Interviewer: The target is the addiction module toxin RelE from the Patescibacteria group: MKVILTKHAEEKLKRKDIKKFKITKRKLRKFLENPRSRSKTKYGNFAVVDQIDQEHDVRIIYDIIEVGIKVITFHIARKQRYK

The starting antibody Fv, with heavy (HC) and light (LC) chains each numbered sequentially, is: VH: QVQLVQSGAEVKKPGSSVKVSCKASGGDFEDHTIGWVRQAPGQGLEWVGSVVPLLDRINYARKFQGRVTITADKSSNIAYMELTSLRFEDTAVYYCARSPAFYSEVDSGFYTEDDYVWGQGTTVTVSS VL: QSALTQPPSASGSPGQSVTISCTGTYNDVGGYNGVSWYQQHAGKVPKLMIFEVSRRASGVPDRFSGSKSGNTASLTVSGLQAEDEADYYCSSDDFITGDVVFGGGTKLTVL

Backbone model:
Amino acid sequence: MKVILTKHAEEKLKRKDIKKFKITKRKLRKFLENPRSRSKTKYGNFAVVDQIDQEHDVRIIYDIIEVGIKVITFHIARKQRYK
Amino acid sequence: QVQLVQSGAEVKKPGSSVKVSCKASGGDFEDHTIGWVRQAPGQGLEWVGSVVPLLDRINYARKFQGRVTITADKSSNIAYMELTSLRFEDTAVYYCARSPAFYSEVDSGFYTEDDYVWGQGTTVTVSS
Amino acid sequence: QSALTQPPSASGSPGQSVTISCTGTYNDVGGYNGVSWYQQHAGKVPKLMIFEVSRRASGVPDRFSGSKSGNTASLTVSGLQAEDEADYYCSSDDFITGDVVFGGGTKLTVL
Repeated sequence: MKVILTKHAEEKLKRKDIKKFKITKRKLRKFLENPRSRSKTKYGNFAVVDQIDQEHDVRIIYDIIEVGIKVITFHIARKQRYK
Repeated sequence: QVQLVQSGAEVKKPGSSVKVSCKASGGDFEDHTIGWVRQAPGQGLEWVGSVVPLLDRINYARKFQGRVTITADKSSNIAYMELTSLRFEDTAVYYCARSPAFYSEVDSGFYTEDDYVWGQGTTVTVSS
Repeated sequence: QSALTQPPSASGSPGQSVTISCTGTYNDVGGYNGVSWYQQHAGKVPKLMIFEVSRRASGVPDRFSGSKSGNTASLTVSGLQAEDEADYYCSSDDFITGDVVFGGGTKLTVL
């Protein structure tokens, strides 16, 4: 499965507050290949949510394109807000 | 943590223009919808328009089409709303507000109230 | 202009329950939409009470609850208290246009 990132998503991976979670393009690809959940979002995009460590999840926003998947952006959030 | 801070109150004459700023602090400006909502004295809440900075997607309420311009400066995390040809009926408090651009009901546990923040409001008075 | 339909007024006695409806379309309420509810006391700024249909904002008492069925969202206020007397607005995004829609507001009177 071919995965490409927008310029925004590539720049976000390099942000200091994001780097500490050790999220790489390879890790994003892994999440997209075996999603725990998948949903549609506004504007025709898709989302997957998966765990990055014991306290945090990642939500990846993507489009399906002819050659594969284009990652638009991603977000990191703490896990324990489902109580 | 997340705050939207708006520019100060304005007094304007009919026919002039006003430009209100909305500076975001704390997290993910580009990935949210920044909406503009107003409330005239004694009236309900009225949407003016919105921008999603990541997508450069801008929507205007039909009532304001042609008189409003909404922009976002991604480098400074500031959204702007400019309203031209001001009338007495444009006297209102103008709010900016953020919400997730990519919300989906099946992912509802992912966001928090910090993703649904309003600015403090900017009073615009149009008077002769 | 597209708007969500709310009753213009509602009332109840202290201790009773009141439900305020917010009716739209599939594209703005019935689909994947995250409906919000705001409380506004006279002369005050609106306060977020409910977001994403049913989630309470911090500090909001659990006697406030939200739900959705079909194209109608509902705010239920149980155990009514005098301080609940306010205007209530629902809001959502139209999933097709991306436009924000508001209800016209409901004036809740505590008798």

How does it sit?

Designer: Structures and binding effects here are all computed, not measured, and may be mistaken. In CDR-H1, HC Asp28 and Asp31 face the target's Lys12 and Arg15. CDR-H2 covers target His8, Tyr43 and Ile72. CDR-H3 lays HC Phe102 and Phe110 across the target's strands, around its Arg59, while CDR-L3 meets target Lys42.

Interviewer: My first claim is that HC E30D+F102Y+F110L+Y111H binds better than the start. Agree or disagree?

Designer: Disagree; it is predicted to bind far worse, with no reliable pose. HC Glu30 in CDR-H1 touched target His8, and the three CDR-H3 aromatics surrounded target Arg59. Altering those rings together may spoil the fit, but no single replacement can be blamed.

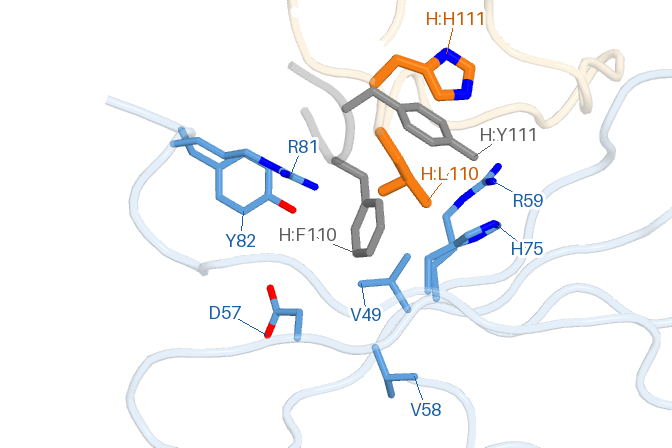
HC F110L+Y111H laid onto the earlier pose near target Val49, Arg59 and His75, with old side chains gray, new ones orange and target residues blue. Dashes in these pictures mark polar contacts in a single prediction; the text goes by what most predictions agree on, which may be fewer bonds.

Interviewer: Is HC D31A+Y111H neutral for binding?

Designer: Yes, it is predicted to be neutral. HC Ala31 gives up the salt bridge to target Lys12 and hydrogen bonds to His8 and Thr73, while HC His111 still hydrogen-bonds target Arg59. The contacts don't explain why the losses cost so little.

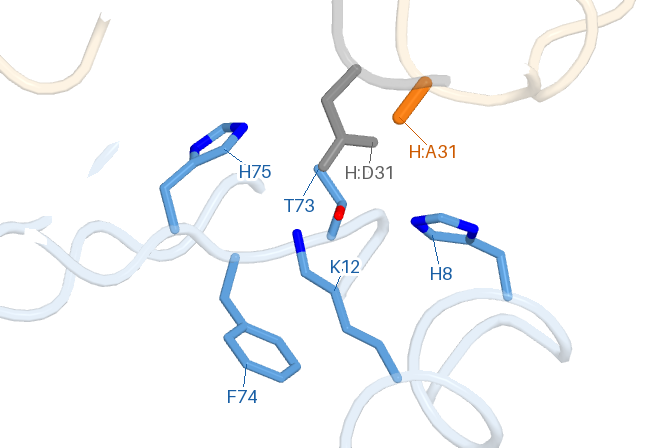
HC D31A beside target His8, Lys12, Thr73 and His75.

Interviewer: Judge HC P100I+A101G+T112K with LC D93T: does binding drop?

Designer: Yes, predicted binding drops sharply, and no dependable pose emerges. LC Asp93 in CDR-L3 formed a salt bridge with target Lys42, which threonine cannot. The three CDR-H3 residues made little contact, but removing proline and adding glycine could loosen that loop.

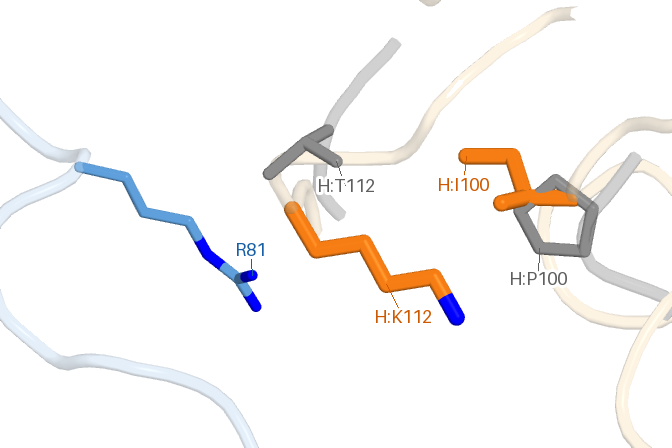
HC T112K+P100I laid onto the earlier pose, with target Arg81.

Interviewer: Should HC R57I+G109I be considered a gain-of-binding candidate?

Designer: No, modelled binding is about level. In CDR-H2, HC Ile57 leans on target Tyr43 as arginine did, suggesting that contact needs no charge. In CDR-H3, HC Ile109 only grazes target Tyr82, like the glycine before it.

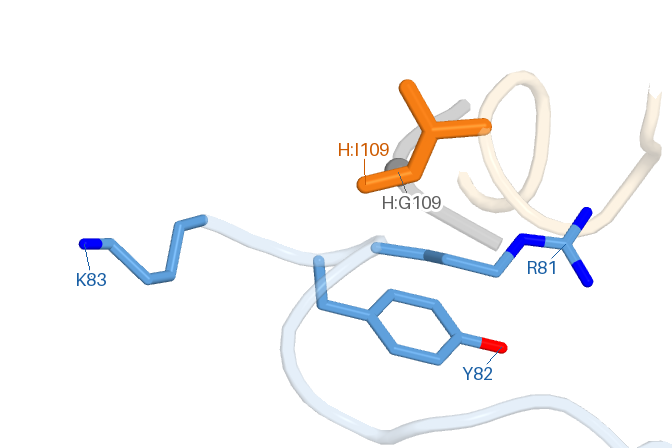
HC G109I near target Arg81, Tyr82 and Lys83.

Interviewer: I claim HC L54V+L55N+F102D+Y111F beats the running best, still the start.

Designer: I disagree; the prediction is far worse, without a credible pose. The CDR-H2 leucines covered target His8, Ile72 and Tyr43, and HC Phe102 rested against target Ile61 and Thr73. Smaller or polar side chains plausibly suit those surfaces poorly, and HC Phe111 also lacks tyrosine's hydroxyl.

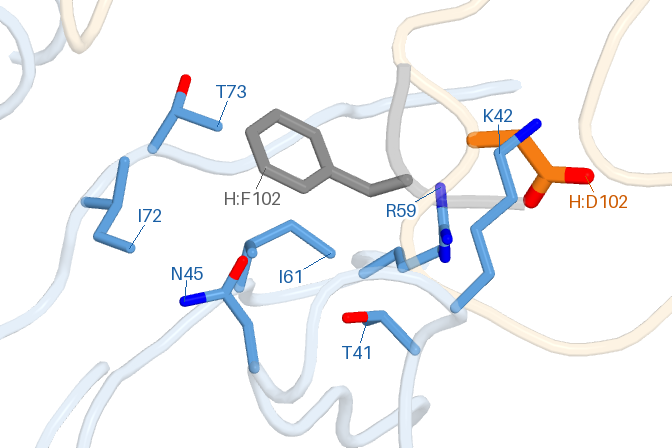
HC F102D among target Thr41, Asn45, Arg59, Ile61 and Thr73.

Interviewer: Is HC T112W a neutral change?

Designer: Yes, neutral in the prediction. This CDR-H3 threonine had no lasting target contact. Tryptophan reaches target Gln80, but touching one polar side chain apparently adds little.

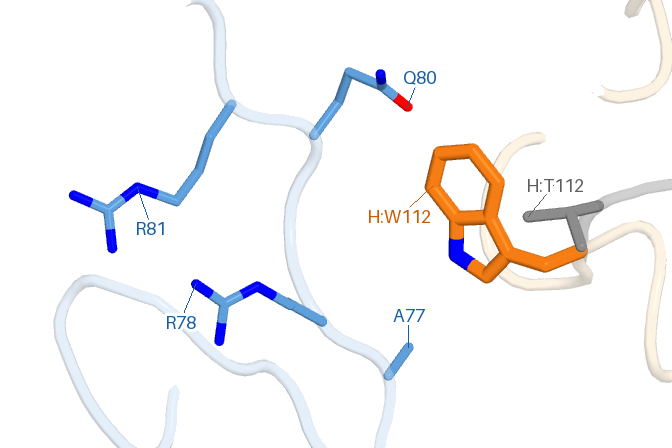
HC T112W near target Ala77, Arg78, Gln80 and Arg81.

Interviewer: Does binding drop with HC F110S?

Designer: No, it is predicted to hold steady. The ring spanned target Val49, Asp57, Val58, Arg59, His75 and Ala77, whereas serine merely brushes Arg59 and Ala77. The contacts don't account for that tolerance.

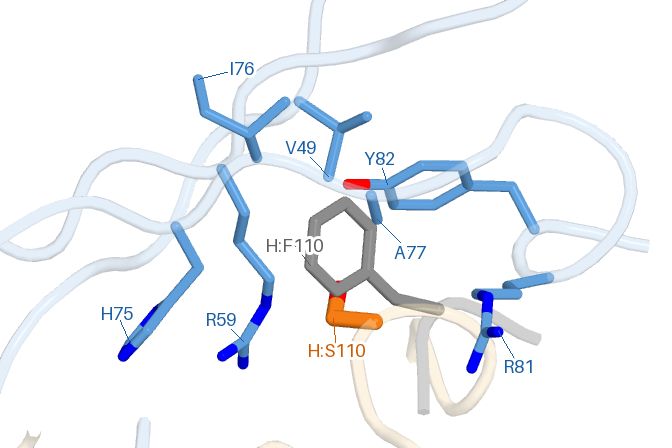
HC F110S facing target Val49, Arg59, His75 and Ala77.

Interviewer: Does HC T33D with LC F95Q count as a gain?

Designer: Yes, it gains predicted binding and becomes the running best. In CDR-H1, HC Thr33 hardly reached the target; aspartate forms a salt bridge with target Lys42 and a hydrogen bond to Tyr43. The HC Pro100 backbone also bonds to that lysine, while LC Gln95 in CDR-L3 loses the ring's contact with target Thr41 and Lys42. Charge pairing may help, but the two replacements aren't separated.

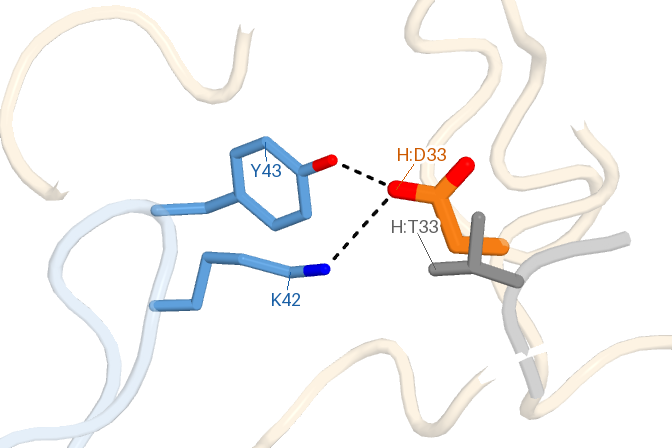
HC T33D beside target Lys42 and Tyr43.

Interviewer: Claim: adding HC D31E makes a better binder. Agree?

Designer: Agreed, it is predicted to bind better, and is carried forward. Glutamate keeps the salt bridge to target Lys12 and the hydrogen bonds that aspartate makes here to His8, Thr73 and His75. HC Tyr111 gains contact with target His75, though a few contacts elsewhere lapse. Perhaps the extra methylene lets the same partners meet more comfortably.

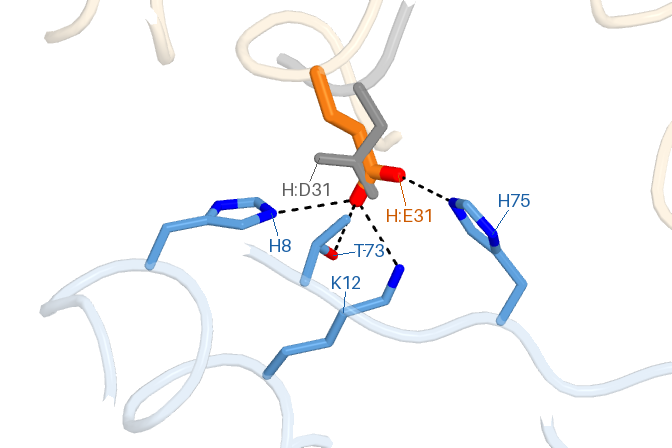
HC D31E among target His8, Lys12, Thr73 and His75.

Interviewer: Is LC Y32M neutral?

Designer: Yes, expected binding is about unchanged. Neither tyrosine nor methionine at this CDR-L1 position holds a steady contact with the target in this setting.

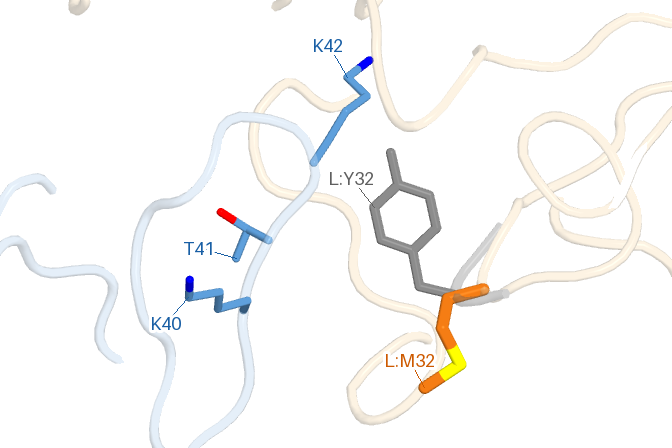
LC Y32M near target Lys40, Thr41 and Lys42.

Interviewer: Judge HC E31D+R57I+Y103N with LC Y32H: does binding fall?

Designer: Yes, predicted binding falls. HC Asp31 lacks the hydrogen bond to target His75, and HC Asn103 in CDR-H3 loses tyrosine's backbone pairing with target Lys42. HC Ile57 still meets target Tyr43, and LC His32 stays clear. Undoing the glutamate probably contributes, though it isn't isolated here.

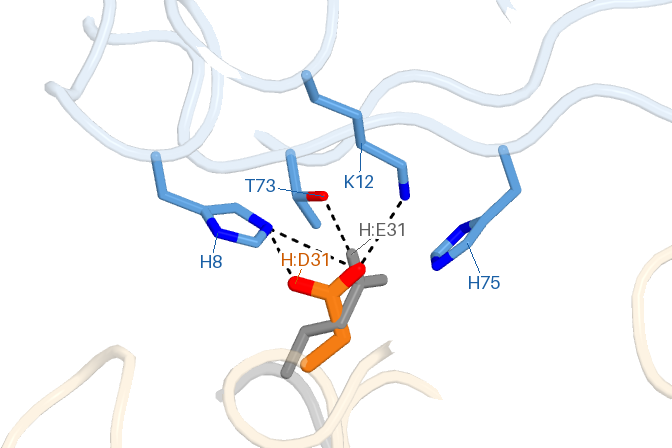
HC E31D beside target His8, Lys12, Thr73 and His75.

Interviewer: Is HC F110S a gain-of-binding replacement on the current running best?

Designer: No, it loses predicted binding. Of the ring's broad patch, serine keeps only target His75, and the backbone bonds from HC Pro100 and Tyr103 to target Lys42 disappear. The same replacement was neutral earlier, so the ring may support this particular arrangement of CDR-H3.

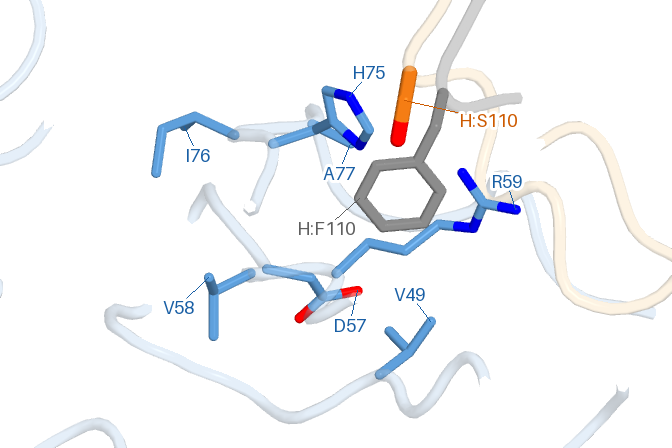
HC F110S facing target Val49, Arg59, His75, Ile76 and Ala77.

Interviewer: I say HC V52M+L54W+P100V+Y103Q outdoes the running best. Do you agree?

Designer: No, it is modelled as far worse, and the pose moves. In CDR-H2, HC Met52 still touches target Tyr43, but HC Trp54 keeps target His8 while losing Ile72. Both CDR-H3 replacements lose their backbone bonds to target Lys42. Extra bulk, a reshaped loop or both could be responsible.

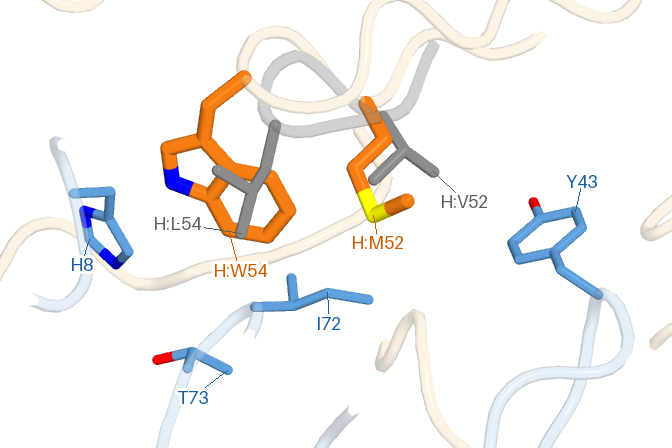
HC L54W+V52M near target His8, Tyr43, Ile72 and Thr73.

Interviewer: Is LC D93S neutral as far as binding goes?

Designer: Yes, the prediction is roughly level. Serine gives up the salt bridge to target Lys42, and the HC Pro100 backbone bond goes too. Possibly HC Asp33 supplies enough countercharge for that lysine.

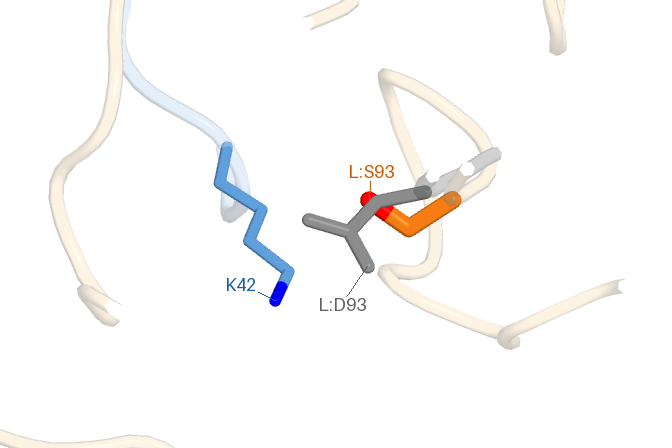
LC D93S beside target Lys42.

Interviewer: Does HC D28N+A101V+D107E with LC D93W lower binding?

Designer: Yes, computed binding drops. HC Asn28 loses salt bridges to target Lys12 and Arg15, and LC Trp93 touches target Lys42 without pairing its charge. In CDR-H3, HC Glu107 keeps aspartate's bonds to target Ser39 and Arg59, and HC Val101 gains contact with target Tyr43. Removing two acids from a basic surface is a plausible cause.

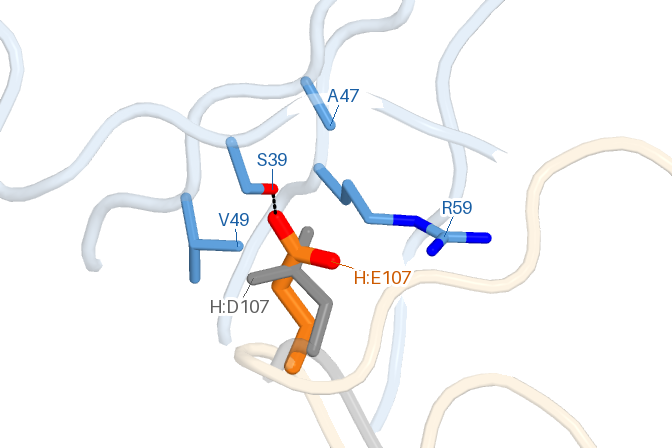
HC D107E near target Ser39, Val49 and Arg59.

Interviewer: Should HC H32Y+D33L with LC G31R+Q95F be considered a gain?

Designer: Yes, it gains predicted binding and is the new running best. LC Phe95 again lies against target Thr41 and Lys42, and HC Glu105 gains a backbone bond with target Lys40. Yet HC Leu33 surrenders the bonds to target Lys42 and Tyr43, so that acid is evidently dispensable here. HC Tyr32 in CDR-H1 and LC Arg31 in CDR-L1 make no steady contact. The restored ring may help, but credit can't be assigned.

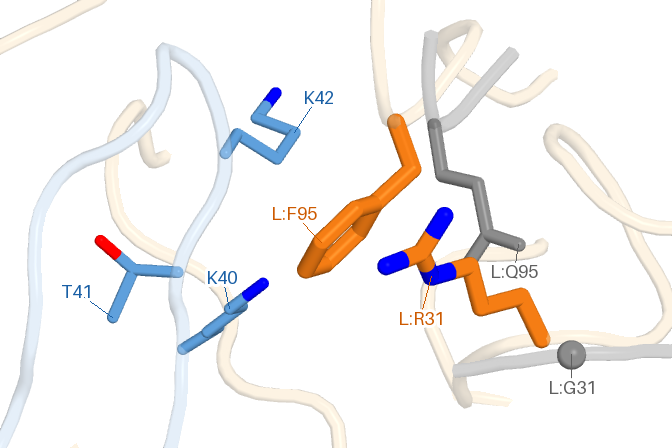
LC Q95F+G31R near target Lys40, Thr41 and Lys42.

Interviewer: Claim: HC L54I+Y111F is a better binder than that. Agree or disagree?

Designer: Disagree; it is predicted to be about equal, so it isn't kept. HC Ile54 covers target His8 and Ile72 as leucine did. HC Phe111 loses target Arg59 but stays against His75, suggesting the hydroxyl is optional.

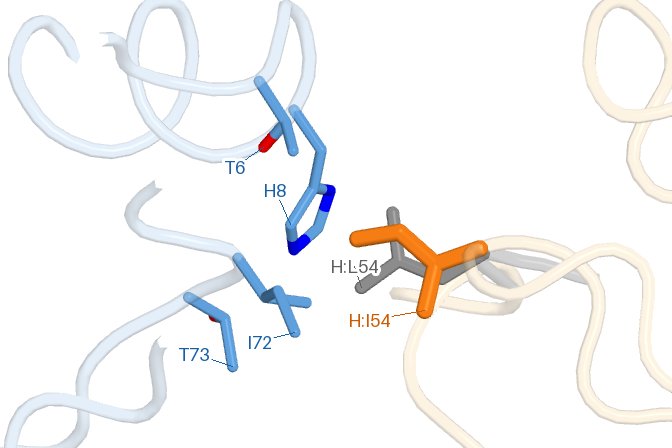
HC L54I near target Thr6, His8, Ile72 and Thr73.

Interviewer: Which design is best overall?

Designer: The one carrying HC D31E+H32Y+T33L and LC G31R, with LC Phe95 restored. It is predicted to bind far better than the start, with a confidently modelled interface: VH: QVQLVQSGAEVKKPGSSVKVSCKASGGDFEEYLIGWVRQAPGQGLEWVGSVVPLLDRINYARKFQGRVTITADKSSNIAYMELTSLRFEDTAVYYCARSPAFYSEVDSGFYTEDDYVWGQGTTVTVSS VL: QSALTQPPSASGSPGQSVTISCTGTYNDVGRYNGVSWYQQHAGKVPKLMIFEVSRRASGVPDRFSGSKSGNTASLTVSGLQAEDEADYYCSSDDFITGDVVFGGGTKLTVL

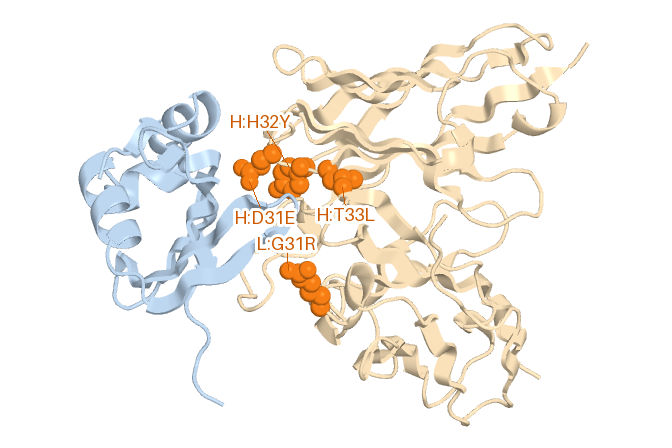
The whole final complex, with the target pale blue, the binder pale orange and side chains that differ from the start as orange spheres.

Interviewer: What does this target want from a binder?

Designer: The predictions favor acids facing its basic residues. Glutamate at HC 31, reaching target His8, Lys12, Thr73 and His75, is the one replacement that helps on its own. HC Asp28 pairs with target Arg15, HC Asp107 with Arg59 and LC Asp93 with Lys42, although that last acid is expendable alongside HC Asp33.

They also favor leucine-sized hydrophobes at HC 54 and 55, over target His8, Ile72 and Tyr43, and phenylalanines at HC 102 and 110 across the strands. The best design adds an aromatic ring at HC 111 by target His75, and another at LC 95 against target Thr41 and Lys42.

Avoid shrinking HC Phe110 in the improved interface, and expect little from bulk at HC 109 or 112. Be wary of replacing HC Pro100, Phe102 or Tyr103: every candidate that does so is predicted to bind worse, though always with other replacements alongside.